Tuning a minibinder against a bacterial acetyltransferase

An arginine, flanked by two others near the start of the chain, stands out in this site on bacterial ribosomal protein S18-alanine N-acetyltransferase. A helix bearing a histidine, a glutamate and another arginine forms much of the remaining surface. All structures here are computed, so read every effect on binding as a prediction rather than a measurement.

Target sequence: MRRRHVAEVLPIEHASYPRPWTAGVFHSEIEMMRRGERHYLIARDGNEIVGYGGVMFVVDDAHVTNIAVAARRQRQGIATRLLAELAWDAIDHGCVALTLEVRVSNTGAQALYREFGFVPAGVRKRYYENVEDAIVMWCNDLALPEYRDRLRELCPEVDR

Starting binder, 84 residues: EIKGKDLTEEEILAGYKEYPKIADEIVKKYGLTLDELDDIMFESTSSEEYLEAIVLMARLNKKGKLNVKLKKDKNGKEYLEISE

Backbone model:
């Protein structure tokens, strides 16, 4: 993700999250990439940005900040590919675990995360808009050689 | 000199609305790609300086007063000079 992409990412962010990040927040996150504290990707189809995602690096762990796909492009494997790329980036950074939060109502995303080896590890009450609980999920297998095989099976296009 | 005011989200979005035309002219003038221009700006500015620059360029361009030059510092590092 480059600074010029933020303008194209903002409509996807606004459509995906009820409290979307501002342009200023995205630019602050991109600045932290300079120090290796963040990593953000775009998914592109030709000249069109169709999705994005990122991670925050905290010691030995990676925290997924966002994964979003344009509504018209959902269910086409874009989120799967974004998550695989972020998991590989976390492995390459030397992380041993990957974590995220997901709405309890988002059963599709939860199923995808289970395929990637995430397991529920907690609940944050009323985390989303002060009304919907979040499931905290962890994948603790990033350092295992078997996990690389899992990533290759789930998304062979992103083999590293 | 940068004036040191906090930008609003509205000012930033207005800058983004105008900046693509400005960026296209810069890359044509200097034989760059958009990615190369972004890399120059990333290496030469903080995020705050970048946002101030795109807002300033947008304002000057709407007034017909924008002058942008690609320059190098003493270490050979490229940057944009923005003036009237």
């Amino acid at each position: 993700m480059r600074r010029r992409h933020v303008a194209e990412v903002l409509p996807i962010e606004h459509a995906s999250y009820p409290r979307p990040w501002t342009a200023g927040v995205f630019h602050s996150e991109i600045e932290m990439m300079r120090r290796g504290e963040r990593h953000y990707l775009i998914a592109r189809d030709g000249n069109e940005i169709v999705g994005y995602g990122g991670v925050m690096f905290v010691v030995d762990d990676a925290h997924v900040t966002n994964i979003a796909v344009a509504a018209r492009r959902q269910r086409q494997g874009i989120a799967t590919r974004l998550l695989a790329e972020l998991a590989w980036d976390a492995i390459d950074h030397g992380c041993v675990a990957l974590t995220l939060e997901v709405r309890v109502s988002n059963t599709g995303a939860q199923a995808l995360y289970r395929e990637f080896g995430f397991v529920p590890a907690g609940v944050r009450k009323r985390y989303y808009e002060n009304v919907e609980d979040a499931i905290v999920m962890w994948c603790n297998d990033l350092a295992l050689p078997e996990y690389r095989d899992r990533l290759r099976e789930l998304c062979p296009e992103v083999d590293r | 000199e940068i004036k040191g005011k906090d930008l609003t989200e509205e000012e930033i979005l207005a800058g983004y609305k105008e900046y693509p035309k400005i960026a296209d002219e810069i890359v044509k003038k200097y034989g760059l790609t958009l990615d190369e221009l972004d890399d120059i700006m990333f290496e030469s500015t903080s995020s705050e300086e970048y946002l101030e620059a795109i807002v300033l360029m947008a304002r000057l361009n709407k007034k017909g007063k924008l002058n942008v030059k690609l320059k190098k510092d003493k270490n050979g590092k490229e940057y944009l000079e923005i003036s009237e």

At the outset, the binder's second helix forms salt bridges from Asp35, Asp38 and Asp39 to the target's Arg2 and Arg4. Binder Tyr16, Ser47, Tyr50 and Leu51 gather around target His27. Each round makes replacements in the incumbent, the best binder so far.

Round 1. Glutamate 9 goes to histidine and tyrosine 50 to aspartate. In simulations of the complex, the variant is predicted to bind less favorably than the incumbent. Binder Glu9 normally rests against target Thr22 and hydrogen-bonds to the backbone of Ala23, while binder Tyr50 lies against target Arg3 and His27. The variant cannot be placed reliably, and this round cannot separate the two effects. The starting design stays.

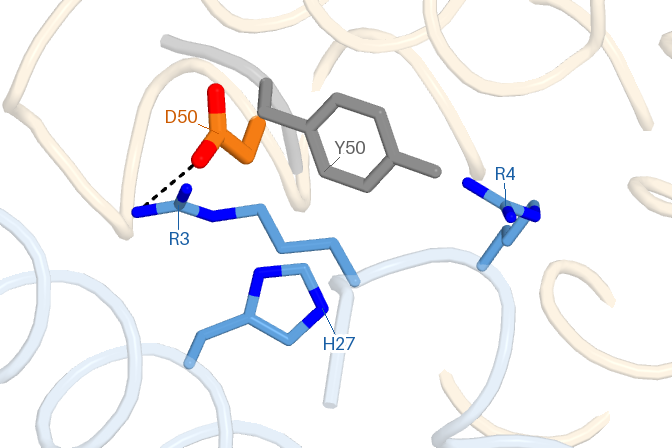
Tyrosine 50 to aspartate near target Arg3, Arg4 and His27, with the old side chain gray, the new one orange and target residues blue. Each close-up shows one of several predicted models, with close polar atoms joined by dashes; some don't hold up in repeat predictions, and the text doesn't count them.

Round 2. Glycine 4 goes to alanine. Predicted affinity probably stays about level with the incumbent's. Neither residue keeps in touch with the target from this binder loop, which fits the neutral result. The replacement is not kept.

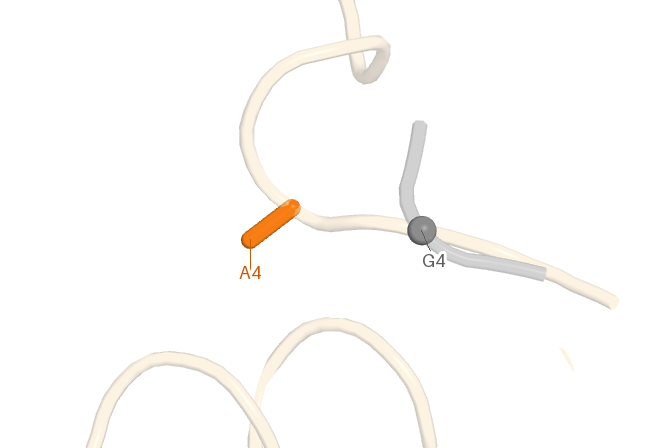
Glycine 4 to alanine, with the old binder laid onto the new pose and no target residue close enough to draw.

Round 3. Glutamate 9 goes to methionine. Against the incumbent, the variant loses on predicted affinity. Its position on the target is uncertain, but methionine lacks the carboxylate that can accept a hydrogen bond from the backbone of target Ala23, a plausible reason for the loss. Glutamate stays.

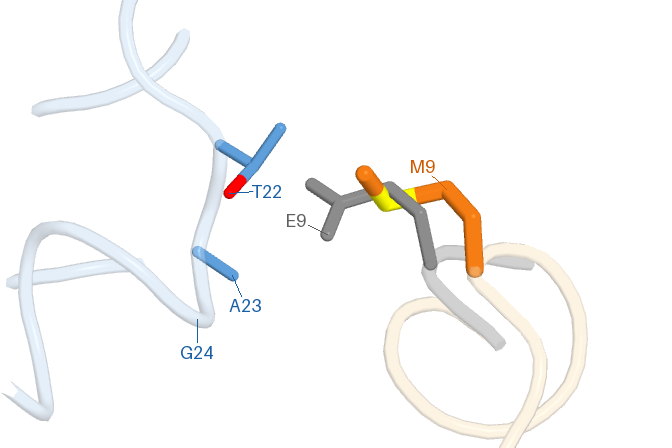
Glutamate 9 to methionine, laid onto the earlier design's pose beside target Thr22, Ala23 and Gly24.

Round 4. Methionine 41 goes to leucine. Modeled engagement with the target likely intensifies. Both residues hydrogen-bond to target Arg3 through their backbone, so the contacts do not explain the gain. The less flexible leucine may steady the binder's second helix. This variant becomes the incumbent.

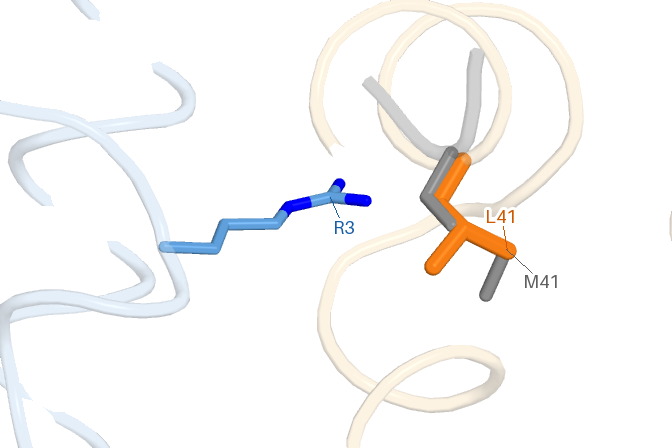
Methionine 41 to leucine beside target Arg3.

Round 5. Glutamate 9 goes to aspartate and serine 47 to aspartate. Computed affinity turns out much lower, and no dependable binding arrangement emerges. In the incumbent, binder Ser47 hydrogen-bonds to target Glu31 and the backbone of His27, so an acid there could be repelled by Glu31. The shorter binder Asp9 might also fall short of target Ala23. Neither is kept.

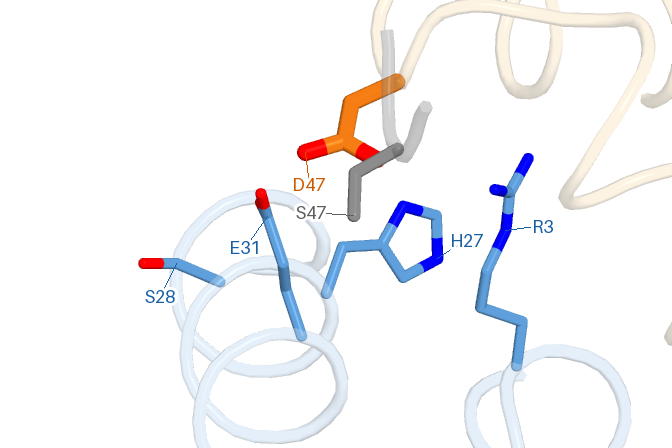
Serine 47 to aspartate among target Arg3, His27, Ser28 and Glu31.

Round 6. Glycine 15 goes to alanine. Predicted binding is severely impaired. Binder Gly15 has no lasting target contact and the variant's placement is unresolved, so contacts offer no explanation. Perhaps the binder's first helix has no room here for even a methyl group. Glycine stays.

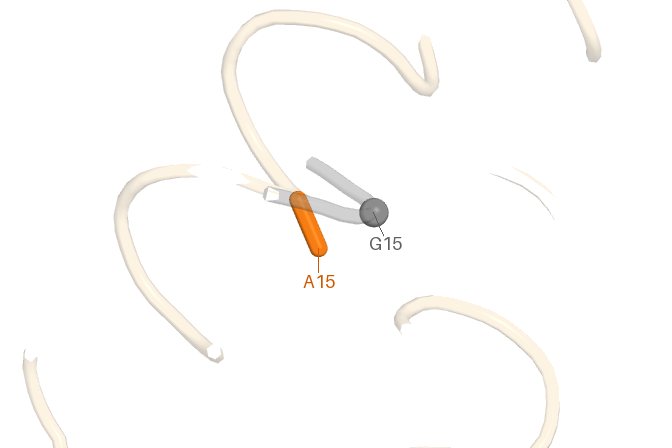
Glycine 15 to alanine, with no target residue near enough to show.

Round 7. Valine 27 goes to alanine and tyrosine 50 to aspartate. In simulations, this variant is predicted to bind far more favorably than the incumbent. Binder position 27 has no steady target contact in either form. Binder Asp50 gives up the tyrosine's contact with target His27 but still lies against Arg3, and it forms salt bridges with Arg3 and Arg34. That attraction plausibly outweighs the nearby negative charge of target Glu31. Elsewhere, binder Glu9 gains hydrogen bonds to target Thr22 and the Gly24 backbone, and binder Ile12 meets target Ala23. Binder Tyr16 leaves target Ala7 and Leu10, and binder Leu41 loses its bond to target Arg3. Neither replacement is tested alone, so both go forward with shared credit. Together with round 3, this suggests that losing Glu9 hurts the round 1 variant.

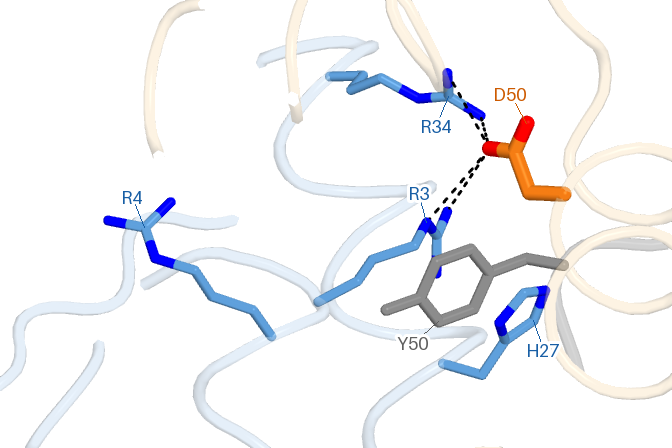
Tyrosine 50 to aspartate among target Arg3, Arg4, His27 and Arg34.

Round 8. Leucine 51 goes to proline. Expected affinity probably sinks far below the incumbent's. Binder Leu51 sits against target His27, whereas the variant finds no convincing fit. Proline lacks the backbone hydrogen that helices rely on, so it may distort the third helix as well as remove that contact. Leucine stays.

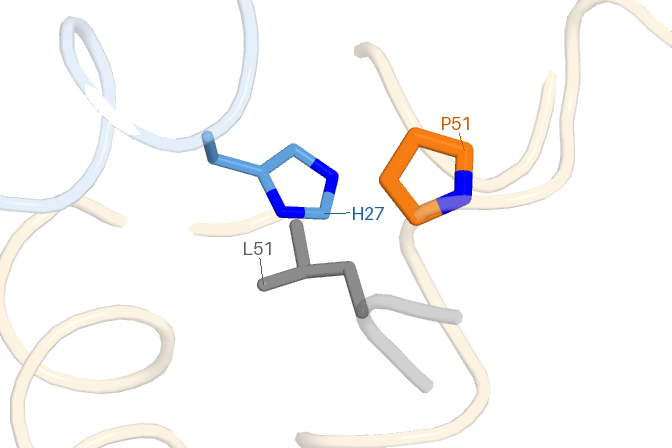
Leucine 51 to proline beside target His27.

Round 9. Isoleucine 12 goes to leucine. Against the incumbent, the variant loses heavily on computed affinity. Binder Ile12 nestles against target Ala23 and Gly24, which leucine only grazes. Binder Leu13 and Tyr16 also lose touch with Ala23, and binder Glu9 trades its hydrogen bond to target Thr22 for one to the Ala23 backbone. Against such small residues, the position of a side chain's branch seems to matter. Isoleucine stays.

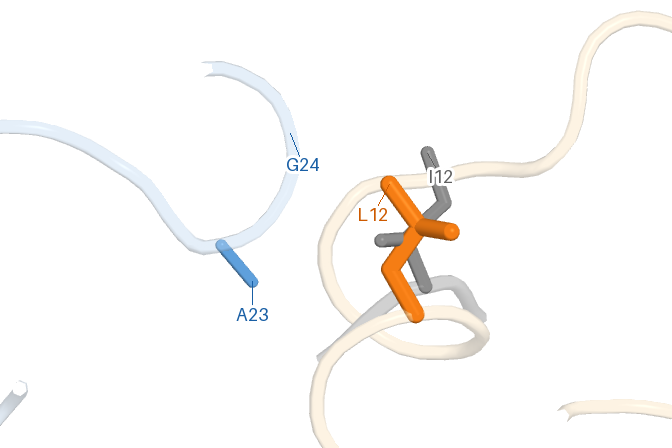
Isoleucine 12 to leucine beside target Ala23 and Gly24.

Round 10. Tyrosine 19 goes to leucine and phenylalanine 42 to valine. Modeled engagement likely fades sharply. Binder Leu19 still leans on target Arg3 and Arg4, as the tyrosine does. Binder Val42, however, loses phenylalanine's contact with target Arg3 and its backbone hydrogen bond to Arg34, merely brushing Arg2 and Arg34. The salt bridge from binder Asp35 to target Arg2 also goes, as does the contact of binder Leu13 with target Ala23. The contacts hint at position 42, but neither replacement is isolated, and both are dropped.

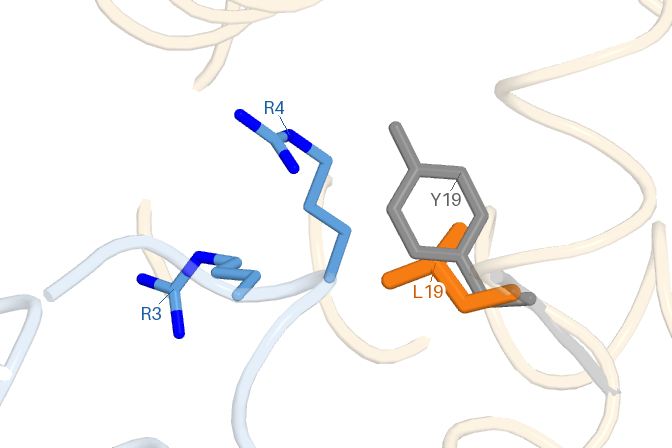
Tyrosine 19 to leucine beside target Arg3 and Arg4.

Round 11. Tyrosine 16 goes to phenylalanine and aspartate 50 back to tyrosine. Predicted affinity turns out far lower, with no trustworthy picture of the complex. Binder Tyr16 hydrogen-bonds to target Arg3 and His27 and also touches Val6 and Ala23. Phenylalanine lacks its hydroxyl, while binder Tyr50 cannot form aspartate's salt bridges. Either loss could matter, and the incumbent stands.

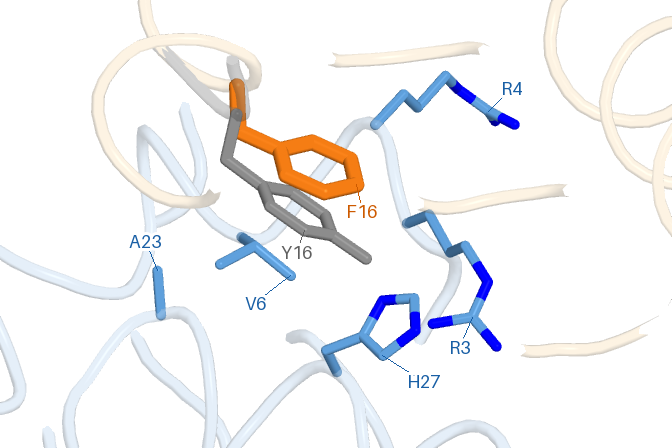
Tyrosine 16 to phenylalanine, laid onto the earlier design's pose among target Arg3, Arg4, Val6, Ala23 and His27.

Round 12. Tyrosine 16 goes to isoleucine and leucine 51 to proline. Computed binding is greatly impaired, and the variant has no well-defined placement. Both original residues touch target His27. Proline alone is damaging in round 8, so the cost of losing the tyrosine's ring and hydroxyl cannot be judged here. Neither replacement is kept.

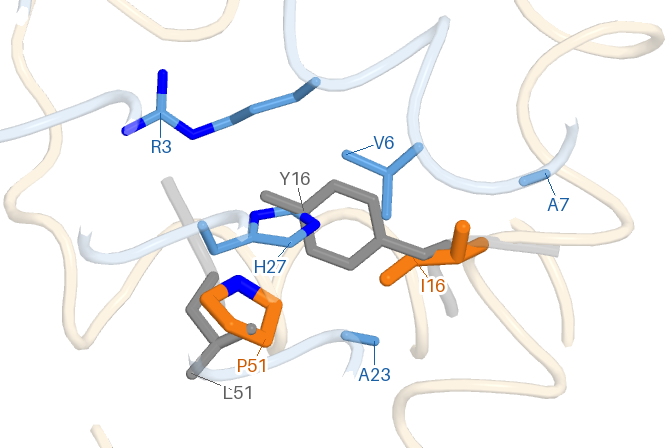
Tyrosine 16 to isoleucine and leucine 51 to proline near target Arg3, Val6, Ala7, Ala23 and His27.

Round 13. Leucine 34 goes to aspartate and leucine 51 to histidine. In simulations, the variant is predicted to bind far less favorably than the incumbent. Binder Leu34 lies along target Arg4 and bonds to it through the backbone, while binder Leu51 meets target His27. The new contacts are uncertain, but polar side chains may substitute poorly for this nonpolar packing, even when an acid is offered to an arginine. Both leucines stay.

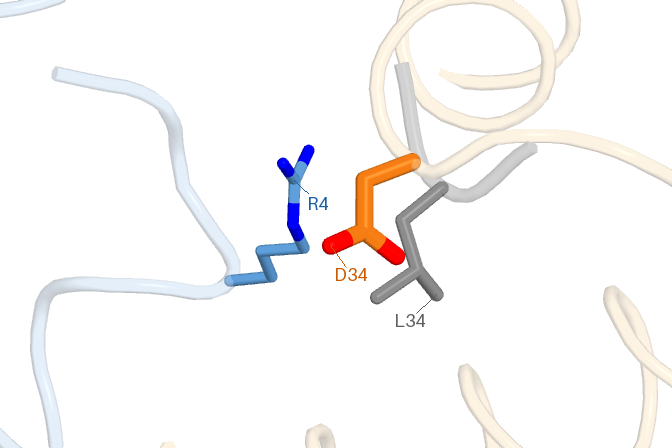
Leucine 34 to aspartate, laid onto the earlier design's pose beside target Arg4.

Round 14. Glycine 4 goes to alanine and leucine 56 to lysine. Predicted affinity probably rises above the incumbent's. Neither binder position holds a target contact before or after, leaving the gain unexplained. The alanine is neutral in round 2, which points toward the lysine, although that comparison uses an earlier design. Both go forward.

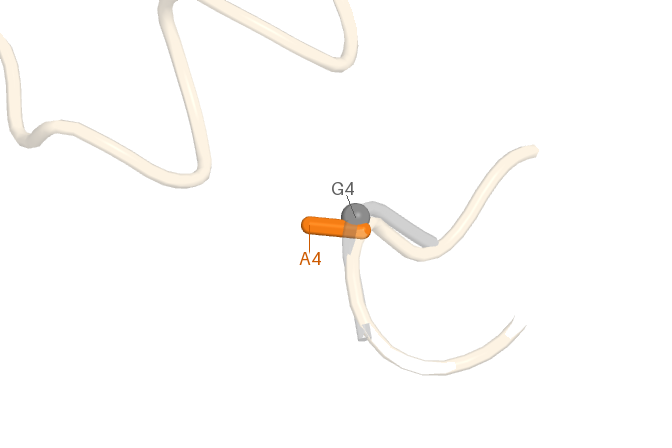
Glycine 4 to alanine, with no target residue within drawing range.

Round 15. Proline 20 goes to lysine and isoleucine 54 to valine. Against the incumbent, the variant loses by a wide margin on modeled affinity, and its docking is uncertain. Binder Pro20 rests on target Arg4, where lysine could meet charge repulsion. Binder Ile54 rests on target Arg3, which the smaller valine may not reach. The effects cannot be separated, and both replacements are dropped.

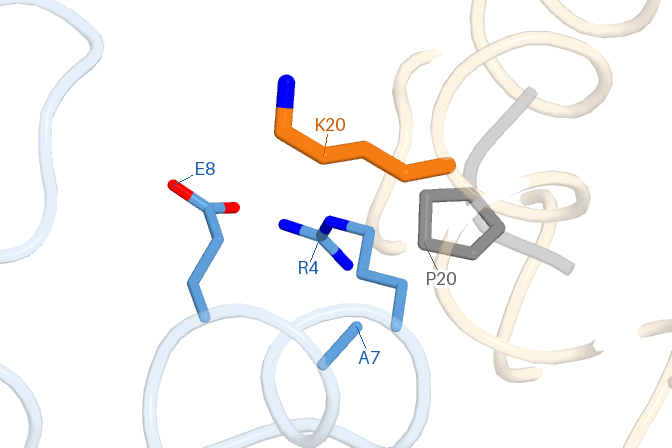
Proline 20 to lysine near target Arg4, Ala7 and Glu8.

The best design overall comes from round 14 and is predicted to bind far better than the start. It carries glycine 4 to alanine, valine 27 to alanine, methionine 41 to leucine, tyrosine 50 to aspartate and leucine 56 to lysine.

Final binder: EIKAKDLTEEEILAGYKEYPKIADEIAKKYGLTLDELDDILFESTSSEEDLEAIVKMARLNKKGKLNVKLKKDKNGKEYLEISE

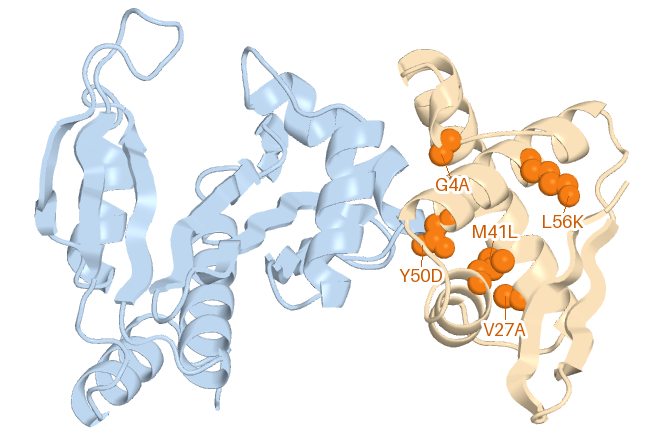
The final complex, with the target pale blue, the binder pale orange and side chains that differ from the start as orange spheres.

The predictions favor a binder that meets the target's arginines with both charge and packing. Binder Asp35, Asp38 and Asp39 pair with target Arg2 and Arg4, and binder Asp50 with target Arg3 and Arg34. Binder Tyr19, Pro20, Leu34, Phe42 and Ile54 supply aromatic or aliphatic surfaces for target Arg3 and Arg4. Around target His27, the favored binder has a hydrogen-bonding tyrosine at 16, a small neutral serine at 47 and leucine at 51. Facing target Thr22 to Gly24, it has glutamate at 9 and isoleucine at 12. Leucine is also preferred over methionine at 41.

The predictions argue against methionine at 9, leucine at 12, alanine at 15 and proline at 51. From paired replacements only, they also caution against acids at 34 or 47, lysine at 20, and trimming the side chains that surround target Arg3.